# A helical minibinder against a bacterial 3-keto-disaccharide hydrolase domain

A glycine flanked by arginines marks one end of this site, leaving a patch of backbone amid long, charged side chains. The target is a bacterial 3-keto-disaccharide hydrolase domain-containing protein, and the binder is a 67-residue helical minibinder. All structures and binding effects described here are computed, not measured.

Target: MIGDRRSNAVESQVRYDFTQPLEGWETVTGKWGVEDVPGASKGKALVQRATNNDFNVIVAPVGPYTDVDVTVRFKPISGREDASGGIVFRFSDGRYYVIRANALEDNFNLYYYDRGRRQITGARVKAPALGQWHKLHISAEHDHIKGWLNDQPLIDHRDSRFASGRIGLWTKADSITAFDDLVISPIKP

Starting binder: QYDDYDEEAYRNPAGRPALARRHQLRDQREDLIDLLRNGAGDAPELLRELAAVMRAELEDLRARLRQ

This is the structural model for those sequences.
């Protein structure tokens, strides 16, 4: 549907199926574009194709949010060093949290980024299959951060470093990753 | 560059806990180096952490060579 909607109402959910050009999205790093991708809900997905950066981040043109629930589907298409997809949340001034899965690693990790990445916590999980669609889900309510991969609860942790900011998508290194069906829902106090 | 990584592990990552650990250690080393390069945090502490990760990488290599 329409993806350029500002959240100025308490309950406004925003959905991106990537059928339209990217209006107002902020590319922090990486090469992000809408492409035809097999298995995308409406045939098109947002794909990151840069292979020479440490991290690749794009930020949606909505928010900021303090408390938020986010889901997205992702497909790790290829990567030799990394084959990851992540949800960025509370992005502000180049600082953010990210929860990410990786087709090359048996873990599901919560990191923060502040002039470099540091792991906060993580869980063991069977690596999601390369070339398949998977679902990432996060919620942040005050300092309570939760994460799910394919509806499996894996992260349940408290961290108070960042209180608010925007929502984005993330890959590492040579990951070529598609994203679809991004849903951003404010959590009411 | 590509020639240095295990092609079988790339194709079959889910069943390879030792390869997953190797990736995690490499990621930790890279993250610490980035923080040091960017002047982010306490350099003596970051250097101690980096040394610990590099020792773990060496021990992982020794274990594989004994195998």
């Amino acid at each position: 549907m329409i993806g350029d909607r500002r959240s100025n109402a308490v309950e406004s959910q925003v959905r991106y199926d990537f059928t339209q050009p990217l209006e107002g999205w902020e590319t922090v790093t990486g090469k992000w574009g809408v492409e035809d991708v097999p298995g995308a809900s409406k045939g098109k997905a947002l794909v990151q194709r840069a292979t020479n950066n440490d991290f690749n981040v794009i930020v949606a043109p909505v928010g900021p949010y303090t408390d938020v629930d986010v889901t997205v589907r992702f497909k790790p298409i290829s990567g030799r060093e990394d084959a990851s997809g992540g949800i960025v949340f509370r992005f502000s001034d180049g600082r953010y949290y990210v929860i990410r899965a990786n087709a090359l690693e048996d873990n599901f990790n919560l990191y923060y980024y502040d002039r470099g990445r540091r792991q906060i916590t993580g869980a063991r999980v069977k690596a999601p299959a390369l070339g398949q669609w998977h679902k990432l889900h996060i919620s942040a309510e005050h300092d309570h951060i939760k994460g799910w991969l394919n509806d499996q609860p894996l992260i349940d942790h408290r961290d108070s470093r960042f209180a608010s900011g925007r929502i984005g998508l993330w890959t590492k290194a040579d990951s070529i990753t598609a994203f679809d069906d991004l849903v951003i829902s404010p959590i009411k106090p | 560059q590509y020639d240095d990584y295990d092609e079988e592990a790339y194709r079959n990552p889910a069943g390879r806990p030792a390869l997953a650990r190797r990736h995690q250690l490499r990621d930790q080393r890279e993250d610490l180096i980035d923080l040091l390069r960017n002047g982010a945090g306490d350099a003596p502490e970051l250097l101690r952490e980096l040394a610990a990760v590099m020792r773990a990488e060496l021990e992982d290599l020794r274990a594989r060579l004994r195998q």

Each step makes substitutions in the parent sequence, the best design up to that point.

## The arginine-rich turn and the binder's periphery

The first step puts tyrosine in place of binder Leu35, which rests against target Gly116 and Arg118. The variant is predicted to perform far worse than the parent sequence, and no reliable complex emerges. The ring may be too bulky for this spot.

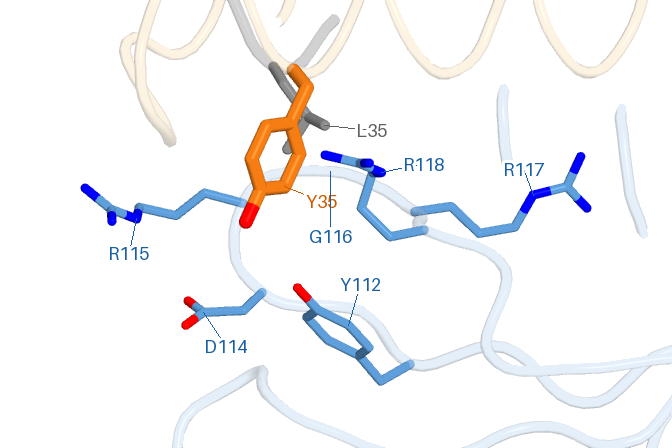
Tyrosine in place of Leu35 near target Gly116 and Arg118, with the old side chain gray, the new one orange and target residues blue. These views use one predicted model apiece and draw its polar contacts as dashes; the text counts only contacts that most of the models share.

Next comes asparagine in place of Asp31, which lies against target Arg117 and forms a salt bridge with it. The modelled interaction is greatly weakened, leaving the binder's placement uncertain. Asparagine keeps the shape but drops the charge, so the ion pair probably matters.

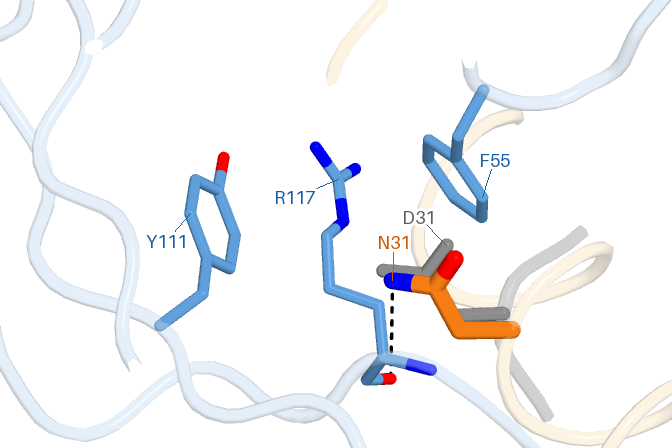
Asparagine in place of Asp31, with target Phe55, Tyr111 and Arg117.

The following step combines aspartate in place of Tyr10, isoleucine in place of Ala14 and aspartate in place of Leu35. Tyr10 hydrogen-bonds to the backbone of target Gly79, Ala14 has no lasting contact, and Leu35 covers Gly116 and Arg118. This binder is expected to bind much less tightly, and it finds no convincing position. Losing either packing side chain could be responsible.

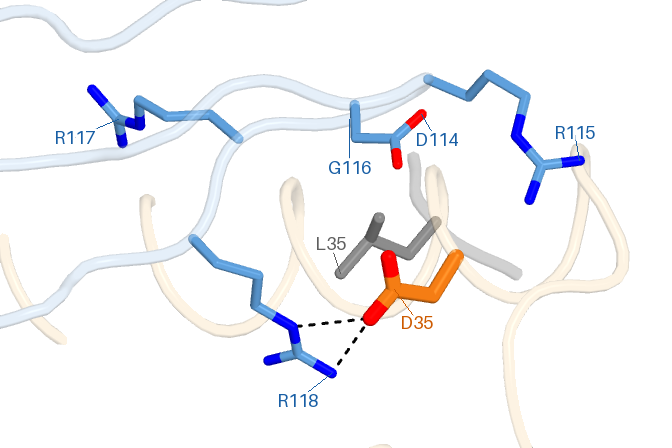
Aspartate in place of Leu35, beside target Asp114 through Arg118.

Now take phenylalanine in place of Tyr5, a loop residue with no regular partner, and alanine in place of Leu46, which grazes target Arg118. What you get is a steep decline in predicted binding, with no dependable docking. The old contacts don't explain this, though Leu46 might support the binder's own fold.

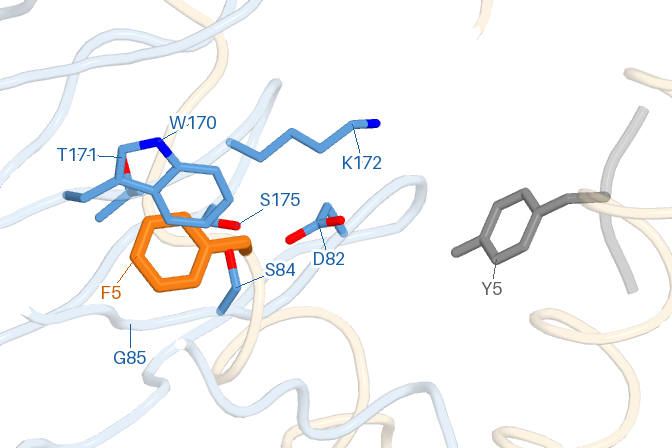
Phenylalanine in place of Tyr5, overlaid on the earlier pose, near target Asp82, Trp170 and Lys172.

With leucine in place of Asp34, which sits close to the like charge of target Asp54, the modelled complex seems more tightly bound. Leu34 settles against Gly116. It probably both relieves repulsion and covers the glycine's backbone with a nonpolar surface. This variant becomes the parent sequence.

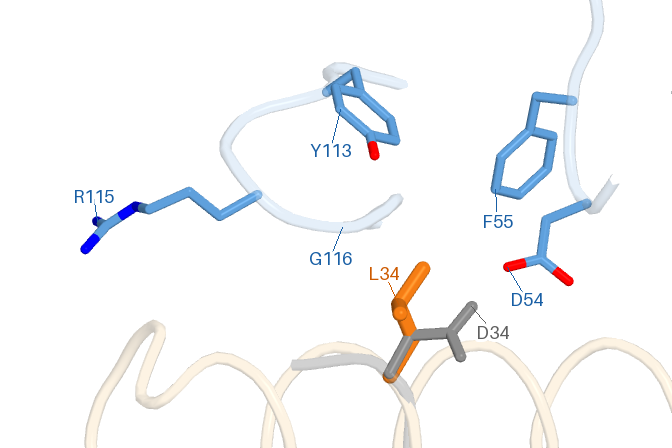
Leucine in place of Asp34, with target Asp54, Phe55 and Gly116.

The next step pairs leucine in place of Asp3, salt-bridged to target Arg80, with isoleucine in place of Leu32, which brushes Arg118. The variant is predicted to perform on par with the parent sequence, which stays. Neither new residue holds a contact, while binder Tyr10 picks up target Leu104. The Arg80 salt bridge looks dispensable.

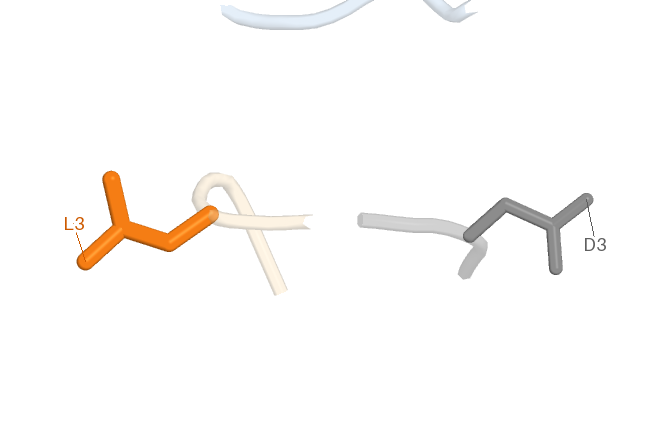
Leucine in place of Asp3, with the old binder overlaid on the new pose and no target residue near enough to draw.

## The acidic loops and their basic neighbors

Here we have lysine in place of Gln24, which leans on target Glu105, and glutamine in place of Asp31, the partner of Arg117. The computed interaction is severely weakened, and no trustworthy arrangement appears. Neutralizing position 31 again accompanies a large loss, although the lysine may contribute.

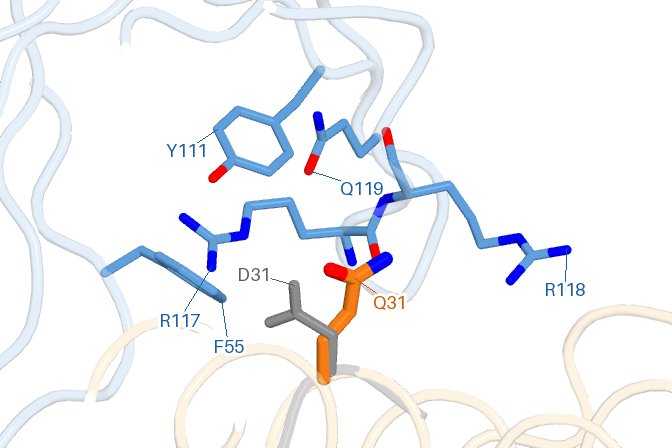
Glutamine in place of Asp31, overlaid on the earlier pose, with target Phe55, Tyr111 and Arg117.

Then come tryptophan in place of Tyr10, asparagine in place of Asp27 and aspartate in place of Leu35. In the parent sequence, Tyr10 touches target Leu130, Asp27 pairs with Lys172 close to the acidic Asp82 and Glu105, and Leu35 covers Gly116 and Arg118. This binder is expected to bind far less tightly, and its orientation is unresolved. Aspartate at 35 is again a suspect, but its effect is never isolated.

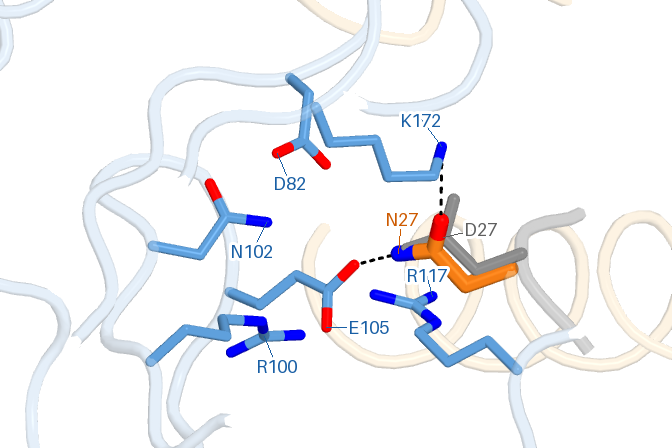
Asparagine in place of Asp27, among target Asp82, Glu105 and Lys172.

Introduce isoleucine in place of Ala20 and glutamate in place of Gln24, where both old residues rest on target Glu105, and predicted binding improves. Ile20 spans Glu105 and Asp106. Glu24 keeps the Glu105 contact, hydrogen-bonds to the Asp106 backbone and forms a salt bridge with Arg124. Elsewhere, binder Asp27 gains salt bridges to Arg100 and Arg117, while His23 lets go of Glu81. Fuller packing and the new charge pairs could each help, and both substitutions are carried forward.

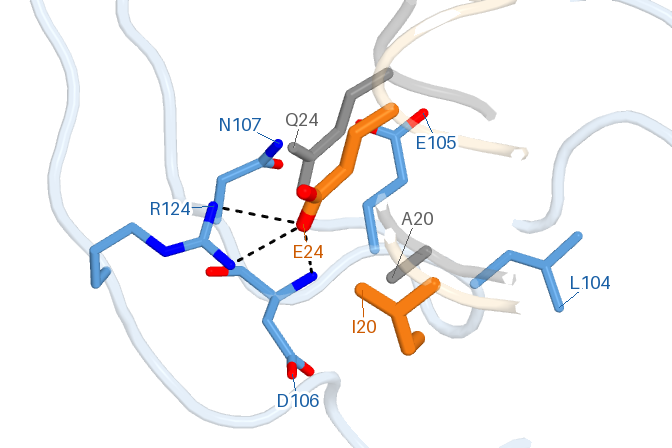
Isoleucine in place of Ala20 and glutamate in place of Gln24, with target Glu105, Asp106 and Arg124.

The next step brings valine in place of Ala14, phenylalanine in place of His23 and serine in place of Asp27. Ala14 has no stable partner, His23 lies on target Leu104, and Asp27 bridges Arg100, Arg117 and Lys172 while still close to Asp82 and Glu105. The modelled complex seems about as tightly bound, so the parent sequence stands. Val14 remains free, Phe23 touches Glu81 and Leu104, and Ser27 hydrogen-bonds to Glu105. Lost attraction and relieved repulsion may roughly cancel.

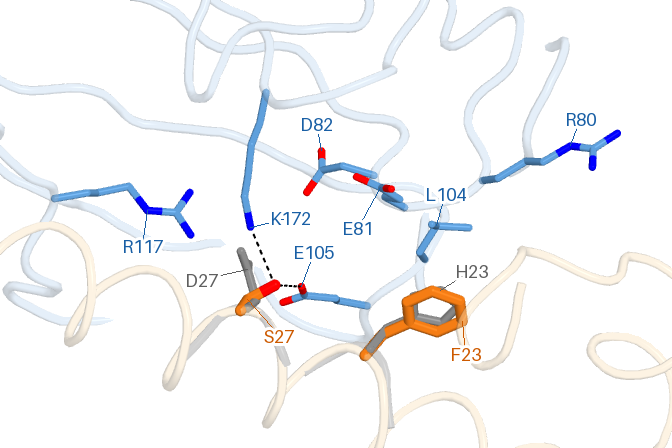
Phenylalanine in place of His23 and serine in place of Asp27, with target Glu81, Leu104 and Glu105.

Binder Arg26 lies along target Glu81 and hydrogen-bonds to its backbone. With lysine in place of Arg26, the variant is predicted to perform on par with the parent sequence and is not kept. Lys26 forms a salt bridge with Glu81 instead, and binder Tyr2 reaches Ser78. Either long, basic side chain apparently suits this glutamate.

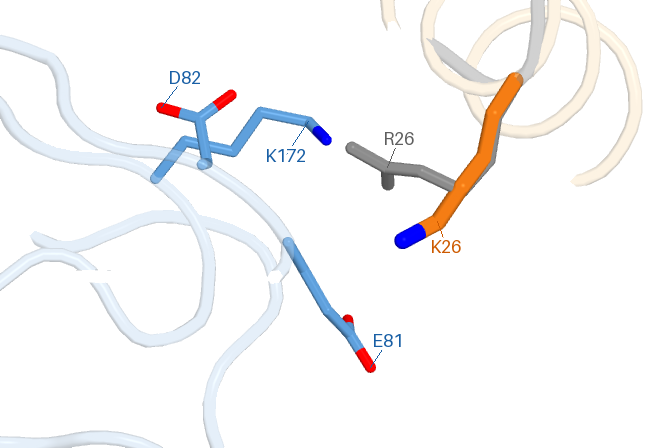
Lysine in place of Arg26, with target Glu81, Asp82 and Lys172.

Next is valine in place of Arg16, which forms a salt bridge with target Asp106. The modelled interaction is weakened. Val16 only skims the aspartate, and presumably lacks both the reach and the charge to hold it.

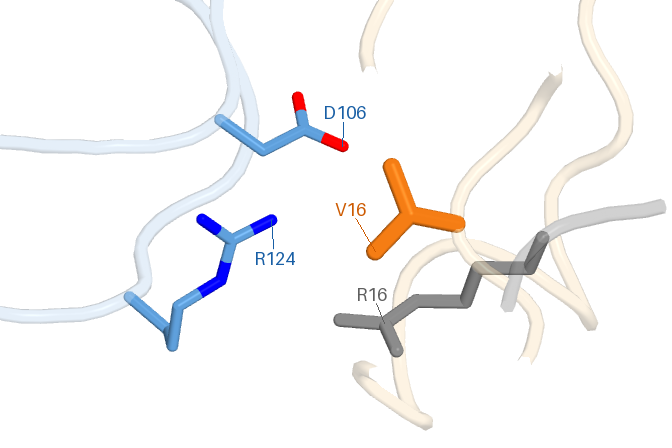
Valine in place of Arg16 near target Asp106 and Arg124, with the old binder overlaid on the new pose.

Another step combines arginine in place of Gly15, serine in place of Asp27 and asparagine in place of Asp60. Of the old residues only Asp27 engages the target, in its mixed cluster of acids and bases. This binder is expected to bind more tightly, and it becomes the parent sequence. Ser27 hydrogen-bonds to both Glu105 and Lys172, and Tyr10 gains Leu104, while Arg15 and Asn60 make no lasting contact. A hydroxyl can donate and accept hydrogen bonds, which plausibly suits mixed charges. Still, the earlier serine variant only broke even, so helix stability or overall charge may share the credit.

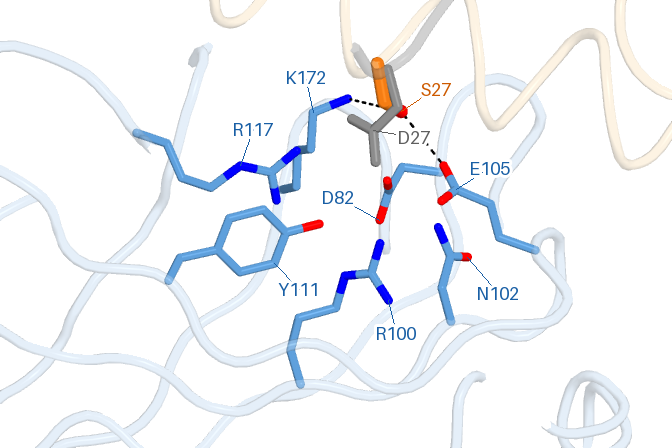
Serine in place of Asp27, with target Asp82, Arg100, Glu105 and Lys172.

## The flanks of the interface

Take glutamate in place of Asp3, now just brushing target Arg80, and isoleucine in place of Leu35, which sits on Gly116. There is no clear shift in predicted binding, and the parent sequence stays. Glu3 holds no contact, binder Asp4 leans on Arg80, and Ile35 covers Gly116 and Arg118. An aliphatic side chain of leucine's size seems sufficient at 35.

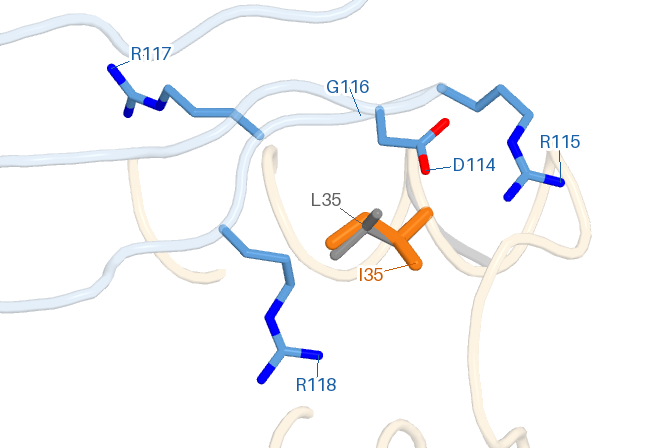
Isoleucine in place of Leu35, with target Gly116 and Arg118.

With proline in place of Ile20, which lies across target Leu104, Glu105 and Asp106, the modelled complex seems more loosely bound. Pro20 only grazes Leu104 and Asp106, and the binder shifts. Its Tyr10 and His23 leave Leu104, His23 turns to Glu81 and Glu105, and Arg16 loses its salt bridge. Proline offers less reach and probably distorts the helix too.

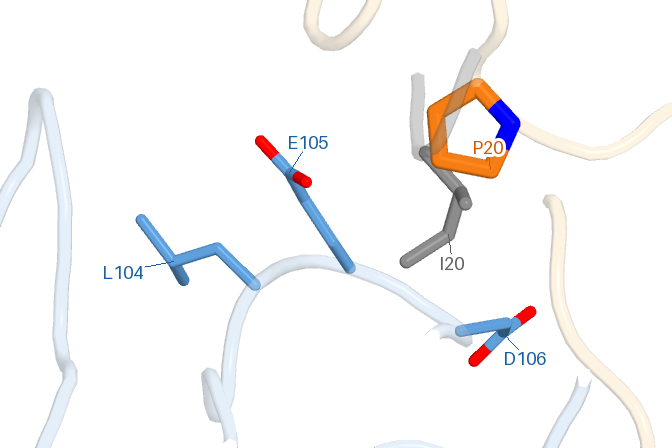
Proline in place of Ile20, with target Leu104, Glu105 and Asp106.

The next substitution is asparagine in place of Asp4, which has only a glancing contact with target Arg80. The variant is predicted to perform about as well as the parent sequence, which is retained. Asn4 finds no regular partner, again suggesting that acids near the binder's amino terminus add little.

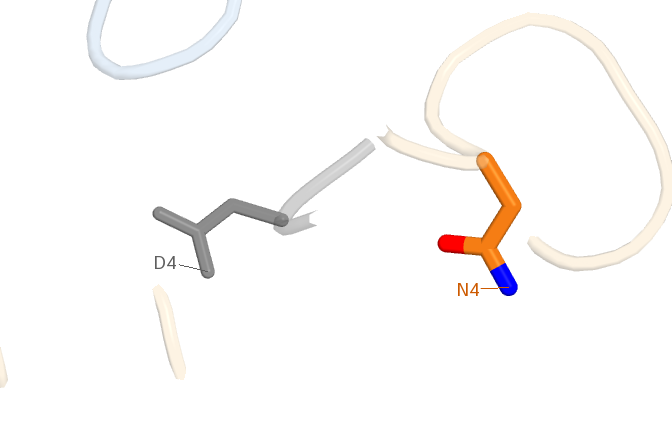
Asparagine in place of Asp4, with the old binder overlaid on the new pose and no target residue within drawing range.

Then come aspartate in place of Tyr5, aspartate in place of Glu45 and glutamine in place of Leu46. Tyr5 now rests on target Leu104, while the other two skim Arg118. The computed interaction is greatly weakened. The binder adopts a different pose, with none of the new residues holding a contact. Positions 5 and 46 also changed together in an earlier large loss, so either could be important.

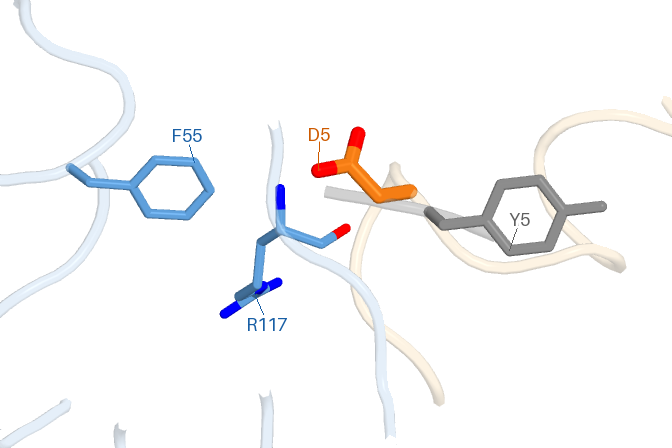
Aspartate in place of Tyr5, with the old binder overlaid on the new pose and target Phe55 and Arg117 drawn.

## What this target wants

The best design carries Arg15, Ile20, Glu24, Ser27, Leu34 and Asn60. It is predicted to bind far better than the starting binder, with a confidently modelled interface.

Final binder: QYDDYDEEAYRNPARRPALIRRHELRSQREDLILLLRNGAGDAPELLRELAAVMRAELENLRARLRQ

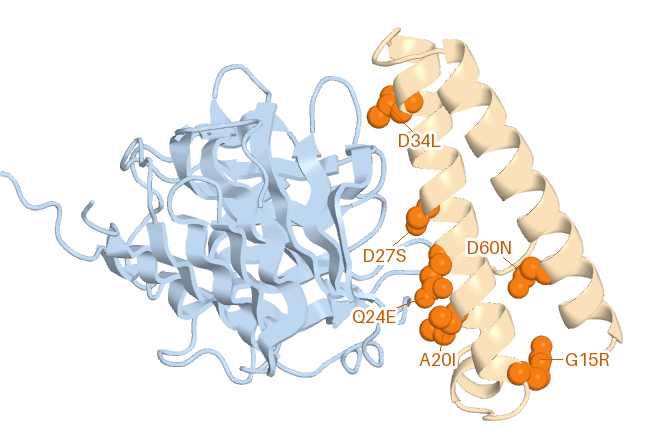
The final complex, with the target pale blue, the binder pale orange and the side chains that differ from the start as orange spheres.

The predictions favor a second helix that matches the target's charges locally: arginine at binder position 16 for Asp106, glutamate at 24 for Arg124, a long basic residue at 26 beside Glu81, and aspartate at 31 for Arg117. Serine fits at 27, between Glu105 and Lys172, though its benefit and those of positions 20 and 24 appear only in combinations. Binder Glu30 and Glu49 add untested salt bridges to Lys172 and Arg118.

They also favor nonpolar cover, with leucine at 34 and leucine or isoleucine at 35 over target Gly116, and isoleucine at 20 along the Leu104 loop, which binder Tyr5, Tyr10 and His23 also touch.

The choices they disfavor are a neutral amide at 31, an acid at 34, tyrosine at 35, valine at 16 and proline at 20. Aspartate at 35 and replacing Tyr5, Tyr10 or Leu46 look risky, though each was tried only alongside other substitutions.